Client: The site I'm interested in features a phenylalanine on a helix, next to several acidic residues. It belongs to a DUF2218 domain-containing protein from Actinomycetes, and my binder is a nanobody.

Target sequence: MDTSVQVEARVTGAAAERAVEAFLEPLTHDPAADGAGGVRVHHWGGFTVESAPAADGDGWRLVLASAGEDGFDSVEGAADSLVDALRATPGEVRLSWRALPATRVTDADPDAL

Starting nanobody: QVQLAESGGGLVQAGGSLRLSCAASGRTFSTYSMGWFRQAPGKERDFVAGIYRTPPINYYADSVKGRFTITRDNYKNTLYLQMDSLKPEDTAVYYCKGLKTPGGRDNRYRVWGQGTLVTVSS

Here is the predicted structure of the unmutated complex.
């Protein structure tokens, strides 16, 4: 399924796991969509979140995407919710963002990273 | 409260360039995420490019990436879209949109401009 907007968040720091779990807690987990490497998929209204521990072992990677909705609006709302969860979590948390192509290419595509 | 007005549309040949402007009136332009959308005749309105406040990134539709550049000037309260290497399929009415989320995902403020026509001839 094509997406309208995809953005990646990287959450690091000593409190990263707690902050990510706090963000995910109110979302609907879709275990049928989960993947290898600890990938979990959650849904909320017009967006999806793909989350996993980062491959390099430092922190968490999240992909916020709109699945055919007004992706510009939905992803902003999802990003705001993540920021709010991080701010509410005691401890060191760092957050960085990267735009991803709207059409997901193969996992071997280095331009997606 | 923000009001938006687009300008800079016109007729241009394929391969050419245009720069669209979106002038915002109001005190809090810098707190809005801003975007460009377009609607071709008989089609739904499509996303073109955006500057998010959160996350702080620029985002482009795949069809315009590498050809269009979105920028904003918070001093002038103006959003821009530089459109290069224009194609006939870029012909559309272009709309500016502002978005602000004041307290929850369901209560976003959305504001649209009235549109500016871009026609790209072959």
């Amino acid at each position: 399924m094509d997406t309208s907007v995809q953005v990646e968040a990287r959450v690091t720091g000593a409190a990263a796991e707690r902050a990510v779990e706090a963000f995910l807690e109110p979302l609907t987990h879709d275990p049928a969509a989960d993947g290898a490497g600890g990938v979990r998929v959650h849904h909320w209204g017009g967006f999806t979140v793909e989350s996993a521990p980062a491959a390099d072992g430092d922190g968490w990677r999240l992909v916020l995407a709109s699945a055919g909705e007004d992706g510009f609006d939905s992803v902003e709302g999802a990003a705001d919710s993540l920021v709010d969860a991080l701010r509410a979590t005691p401890g060191e948390v760092r957050l960085s963002w990267r735009a991803l192509p709207a059409t997901r290419v193969t996992d071997a595509d280095p331009d997606a990273l | 409260q923000v009001q938006l007005a687009e300008s800079g549309g016109g007729l241009v040949q394929a391969g050419g360039s245009l720069r669209l402007s979106c002038a915002a009136s109001g005190r809090t332009f810098s707190t809005y995420s801003m975007g460009w959308f377009r609607q071709a005749p008989g089609k739904e309105r499509d996303f073109v490019a955006g500057i998010y406040r959160t996350p702080p990134i620029n985002y482009y539709a795949d069809s315009v990436k590498g050809r269009f550049t979105i920028t904003r000037d918070n001093y002038k309260n103006t959003l821009y879209l530089q459109m290069d290497s224009l194609k006939p399929e870029d012909t559309a009415v272009y709309y500016c949109k502002g978005l602000k989320t004041p307290g929850g995902r369901d209560n976003r403020y959305r504001v649209w401009g009235q549109g500016t026509l871009v026609t790209v001839s072959s």

Consultant: That is the target's Phe72, numbering each chain sequentially rather than by an antibody scheme. In the starting model, the nanobody's Phe37, Phe47, Tyr52 and Leu99 gather around it. The structures and binding effects here may be plausible, but all are computed, not measured.

Client: Each step mutates the current lead, the best nanobody so far. How does Leu99His, in CDR3, alter its predicted recognition of the target?

Consultant: Recognition is predicted to worsen sharply. Leucine rests against the target's Phe72, Asp73 and Glu76. Histidine keeps those contacts and adds hydrogen bonds to both acids, while the binder's Thr101 loses its bond to Glu76. The rigid ring may fit poorly, but the contacts don't explain so large a loss.

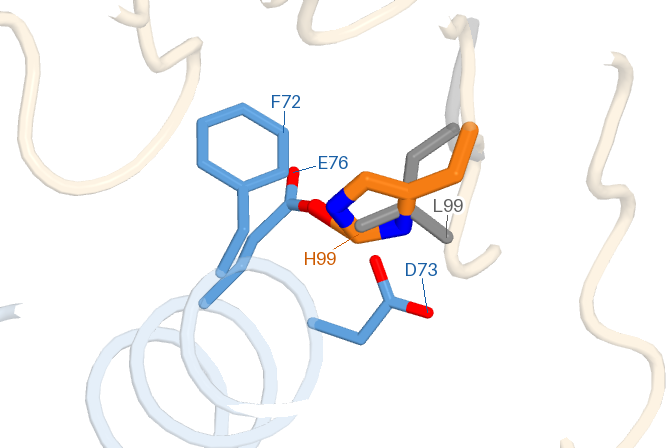
Leu99His beside the target's Phe72, Asp73 and Glu76, with the old side chain gray, the new one orange and target residues blue. Each close-up shows one of several predicted models, with close polar atoms joined by dashes; the discussion ignores those that don't recur across predictions.

Client: Is the Tyr52Phe variant, in CDR2, expected to bind worse?

Consultant: No, better, and it becomes the current lead. Tyrosine touches the target's Val5, Phe72, Val75 and Glu76 and hydrogen-bonds to the Phe72 backbone. Phenylalanine gives up that bond and the Val75 contact. In these largely nonpolar surroundings, burying a hydroxyl may cost more than its bond repays.

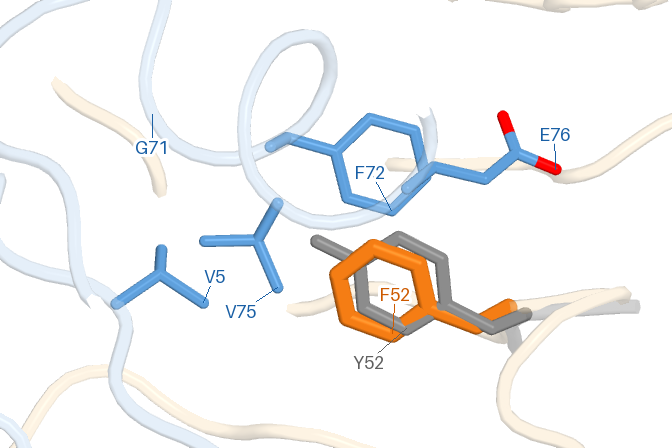
Tyr52Phe among the target's Val5, Phe72, Val75 and Glu76.

Client: Assume Gly50Asp is introduced, also in CDR2. Is binding predicted to drop?

Consultant: Yes, steeply. Glycine only grazes the target's Phe72, and the aspartate variant has no reliable modelled pose. There is probably little room for a charged side chain beside that ring.

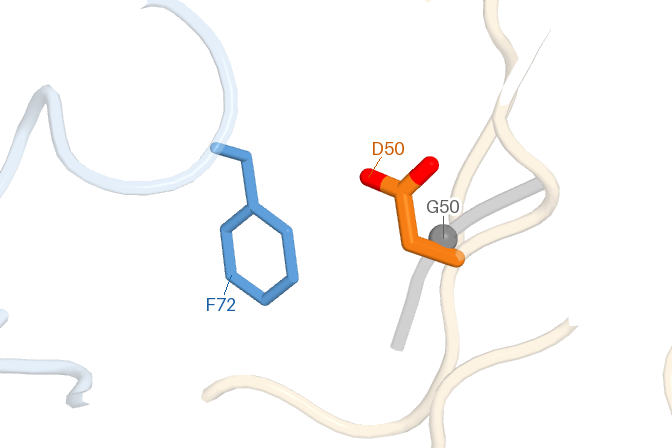
Gly50Asp near the target's Phe72.

Client: What does Tyr59Phe, in the same loop, do to recognition?

Consultant: It is predicted to become much worse. Tyrosine lies against the target's Val5, Gln6, Val7 and Ala99 and hydrogen-bonds to the backbone of Gln6, Leu100 and Ala102. Phenylalanine keeps most of the packing and reaches Phe72, but makes none of those bonds. Unlike the hydroxyl at binder position 52, this one appears to be an anchor.

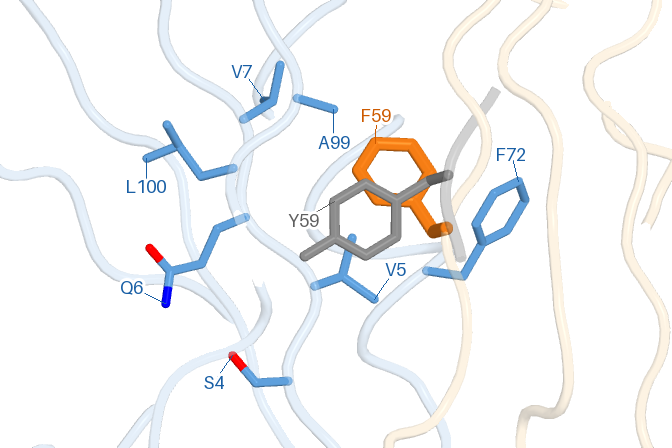
Tyr59Phe with the target's Val5, Gln6, Val7, Phe72, Ala99 and Leu100.

Client: Would the Ile57Trp variant, again in CDR2, bind worse?

Consultant: Yes, far worse by prediction. Isoleucine touches the target's Val7 and Ala99, and tryptophan adds Trp97 and Arg98. However, the binder's Phe52, Pro55 and Pro56 each lose a contact, and its Lys43 ends up near the like-charged target Arg104. The bulky ring seems to displace its neighbours.

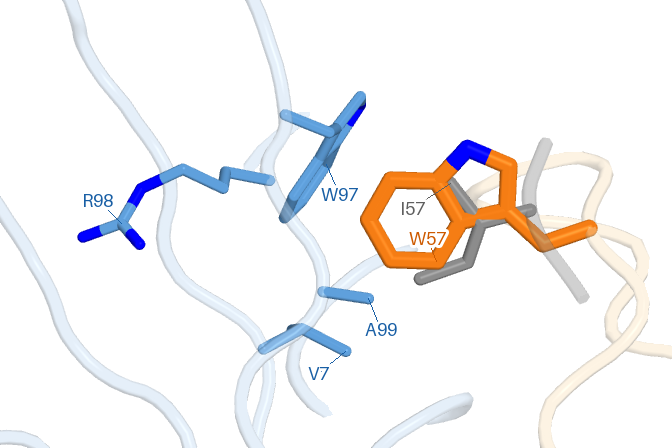
Ile57Trp against the target's Val7, Trp97, Arg98 and Ala99.

Client: Suppose it is Ile57Leu instead. Does predicted binding fall?

Consultant: No, it rises, making this the current lead. Leucine also adds the target's Trp97 and Arg98 to isoleucine's contacts, but its neighbours lose nothing. Branching farther from the backbone plausibly extends its reach along the strand without crowding.

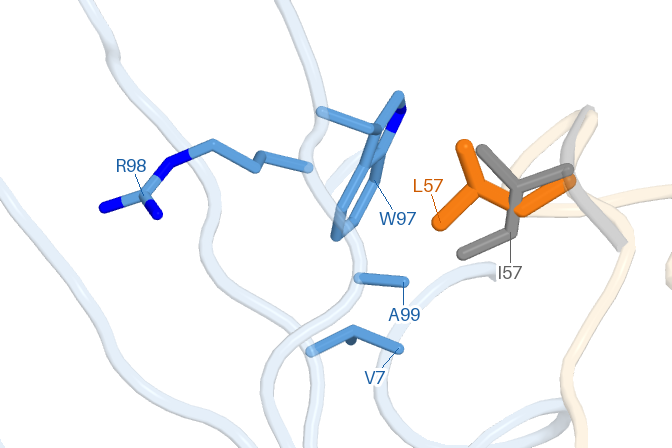
Ile57Leu against the target's Val7, Trp97, Arg98 and Ala99.

Client: How does Gly104Tyr, in CDR3, affect recognition?

Consultant: Predicted recognition is essentially unchanged, so it isn't kept. Glycine has no lasting contact. Tyrosine meets the target's Leu27, Trp44, Phe47 and Ser81, and its backbone hydrogen-bonds to Ser81. The contacts don't reveal why this brings no gain.

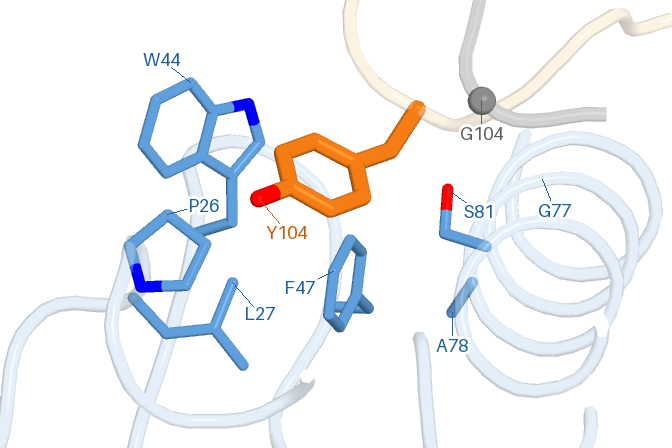
Gly104Tyr near the target's Leu27, Trp44, Phe47 and Ser81, with the old binder laid onto the new pose.

Client: Is the Met34Val variant, in CDR1, going to bind worse?

Consultant: No, about equally in the prediction, and the lead stands. Both residues merely brush the target's Phe72, so this position probably contributes little directly. The binder's Trp112 loses contact with the target's Glu69 at no evident cost.

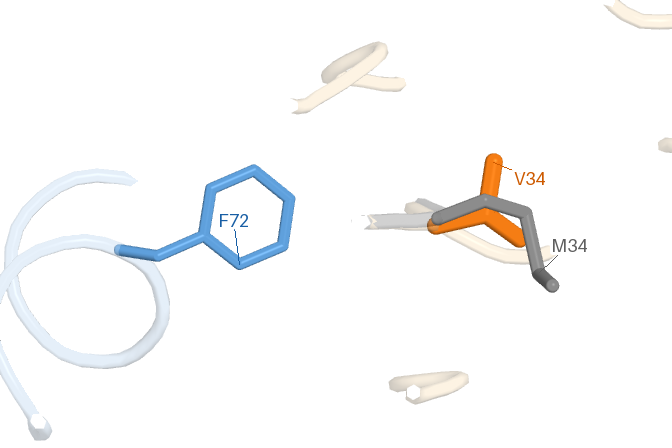
Met34Val near the target's Phe72.

Client: Assume Arg53Lys + Pro56Gly + Pro102Leu go in together. Is binding predicted to drop?

Consultant: Yes, it is. The binder's Pro56 rests on the target's Trp97, a contact glycine lacks, while positions 53 and 102 have no stable contact before or after. The binder's Thr101 gains a hydrogen bond to the target's Asp80, and its Trp112 leaves Glu69. Losing proline's packing and rigidity could be responsible, but no mutation is isolated.

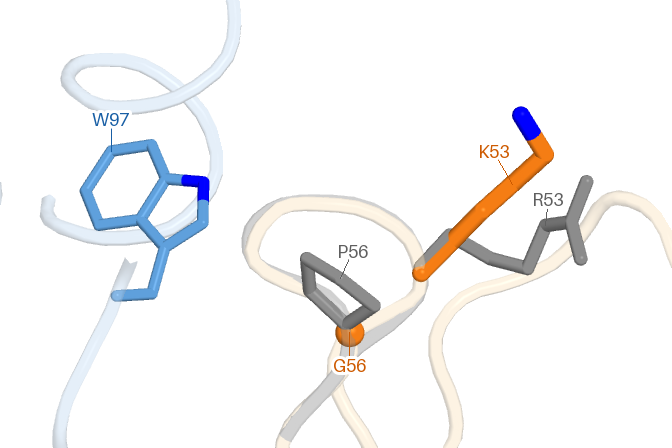
Pro56Gly and Arg53Lys, with the target's Trp97.

Client: How does Thr101Val + Pro102Leu + Arg108Phe, all in CDR3, alter recognition?

Consultant: Recognition is predicted to improve, and all three enter the current lead. Valine trades threonine's hydrogen bond to the target's Glu76 for packing on Glu76 and Asp80. Phenylalanine trades arginine's bond to the Asp73 backbone for packing on Asp73 and Gly77. The binder's Leu102 makes no steady contact, while its Thr54 and Asp106 gain hydrogen bonds to the target's Glu76 and Trp44, respectively. Even an acidic helix offers nonpolar surface, which may explain the gain, though the credit can't be divided.

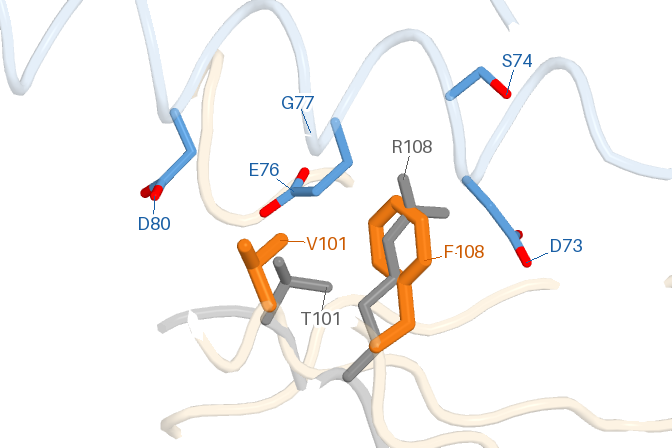
Arg108Phe and Thr101Val along the target's Asp73, Glu76, Gly77 and Asp80.

Client: On this lead, would a Tyr59Phe variant bind worse?

Consultant: Yes, the prediction is again far worse. Phenylalanine still touches the target's Val5, Val7 and Ala99, but tyrosine's three backbone hydrogen bonds vanish, and the binder's Phe52 loses packing too. The same result in two backgrounds points strongly to the hydroxyl.

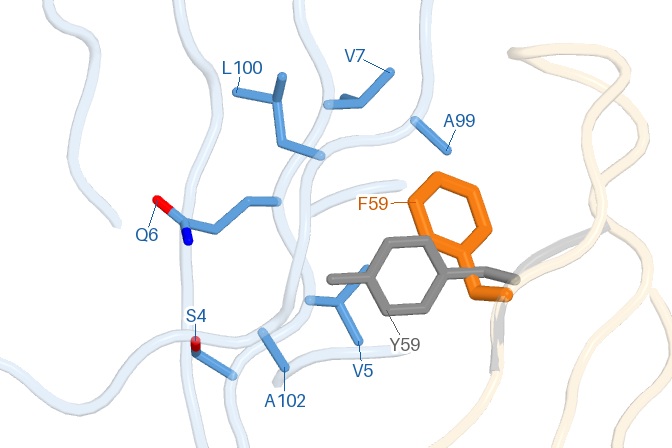
Tyr59Phe with the target's Val5, Gln6, Val7, Ala99, Leu100 and Ala102.

Client: Say Leu57His is introduced. Is binding expected to decline?

Consultant: Yes, drastically. Leucine lies along the target's Trp97, Arg98 and Ala99, whereas the histidine variant yields no trustworthy pose. Taken with the tryptophan result, this suggests that the spot prefers a moderately sized aliphatic side chain to a ring.

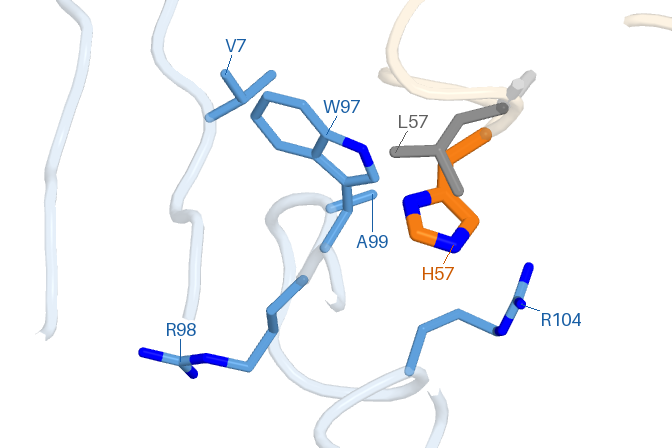
Leu57His near the target's Val7, Trp97, Arg98 and Ala99.

Client: What happens to recognition with Arg105Ile, in CDR3?

Consultant: It is predicted to stay about the same, so the lead keeps arginine. That residue spreads over the target's Pro26, Leu27, Trp44 and Phe47. Isoleucine holds the two aromatics, drops the other two and adds Ser81. The positive charge appears dispensable.

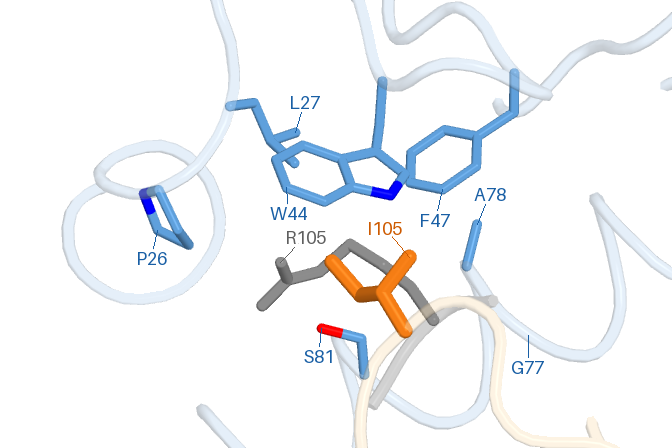
Arg105Ile by the target's Pro26, Leu27, Trp44, Phe47 and Ser81.

Client: Is the Tyr59Asp variant predicted to bind worse?

Consultant: Yes, much worse. Aspartate hardly reaches the target's Val5, Gln6, Ala99 and Leu100, losing both tyrosine's packing and its hydrogen bonds. Polarity alone is apparently insufficient: the ring probably serves to fill the space and position the hydroxyl.

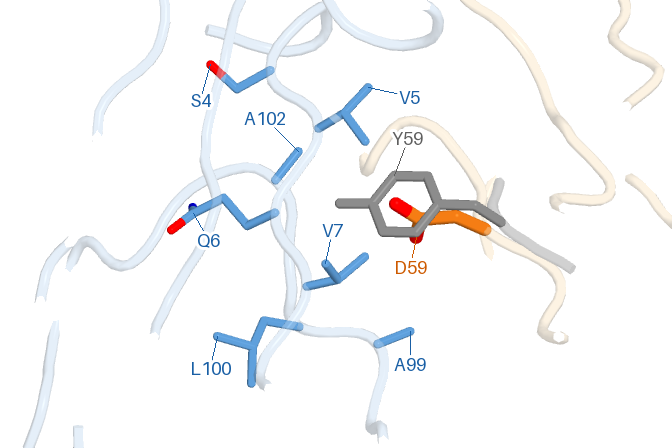
Tyr59Asp with the target's Val5, Gln6, Ala99 and Leu100.

Client: Assume Thr54Ala, in CDR2. Does binding drop?

Consultant: No, it is predicted to stay level, and the mutation isn't adopted. The hydrogen bond to the target's Glu76 comes from this residue's backbone, so alanine retains it. It also keeps the Ala79 contact and adds Asp80. Threonine's hydroxyl seems unnecessary in this lead.

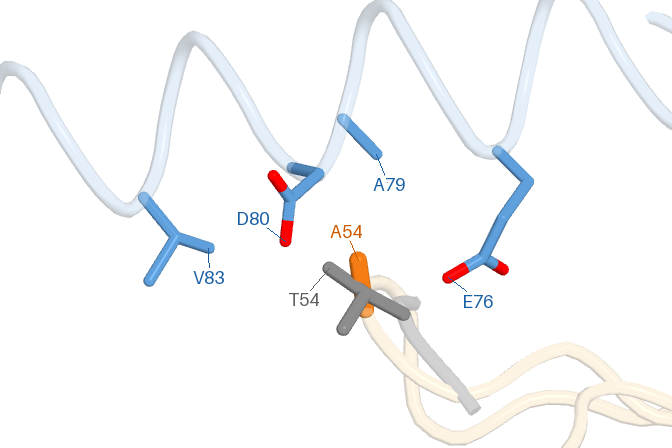
Thr54Ala beside the target's Glu76, Ala79 and Asp80.

Client: How does Met34Trp + Leu99Thr + Arg105Lys change recognition?

Consultant: The prediction barely moves, and the lead stays. Tryptophan, like methionine, only skims the target's Phe72. Threonine gives up leucine's packing on Phe72 and Glu76 but hydrogen-bonds to Asp73. Lysine keeps only Trp44 of arginine's partners. Contacts elsewhere come and go, so gains and losses could be cancelling.

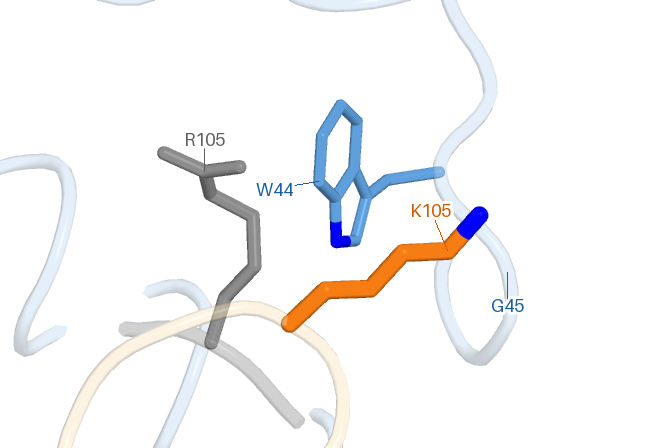
Arg105Lys near the target's Trp44 and Gly45, with the old binder laid onto the new pose.

Client: Is the Tyr59Leu variant going to bind worse?

Consultant: Yes, by a wide predicted margin. Leucine touches only the target's Val7 and Ala99 and makes none of tyrosine's hydrogen bonds. The binder's Asp62 also loses its bond to the target's Ala102 backbone. Hydrophobic packing alone seems unable to hold this part of the interface.

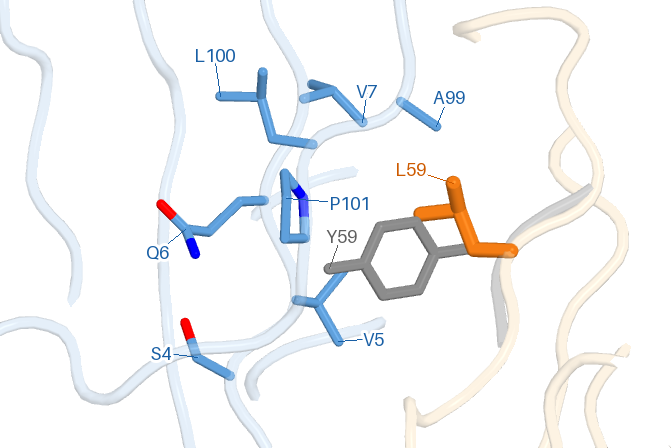
Tyr59Leu with the target's Val5, Gln6, Val7, Ala99 and Leu100.

Client: Which design comes out best overall?

Consultant: The one carrying Tyr52Phe + Ile57Leu + Thr101Val + Pro102Leu + Arg108Phe. It is predicted to bind far better than the start, with a confidently modelled interface.

Final nanobody: QVQLAESGGGLVQAGGSLRLSCAASGRTFSTYSMGWFRQAPGKERDFVAGIFRTPPLNYYADSVKGRFTITRDNYKNTLYLQMDSLKPEDTAVYYCKGLKVLGGRDNFYRVWGQGTLVTVSS

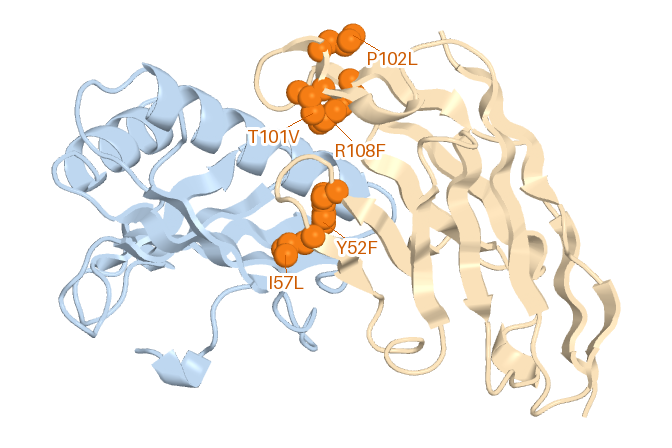
The whole final complex, with the target pale blue, the binder pale orange and side chains that differ from the start as orange spheres.

Client: So what does this target want from a binder?

Consultant: The predictions favor tyrosine at binder position 59, packed against the target's strands and hydrogen-bonded to the backbone of Gln6, Leu100 and Ala102. Around the target's Phe72, they favor phenylalanine at binder position 52 and keeping glycine at 50. Along the target's Trp97 to Ala99, leucine does best at binder position 57, and the neighbouring Pro56 is probably worth retaining.

On the acidic helix, they favor nonpolar packing from the binder's Leu99, Val101 and Phe108, although the last two are supported only as part of a group. The binder's Lys97 and Arg110 form salt bridges to the target's Asp73, and its Arg45 forms one to Glu69, but their value is untested. Binder positions 34, 54, 104 and 105 tolerate the changes tried without improving.

The predictions argue against replacing Tyr59, and against aspartate at binder position 50, tryptophan or histidine at 57, and histidine at 99. Extra contacts alone do not make a better predicted binder here, especially when they disturb those already in place.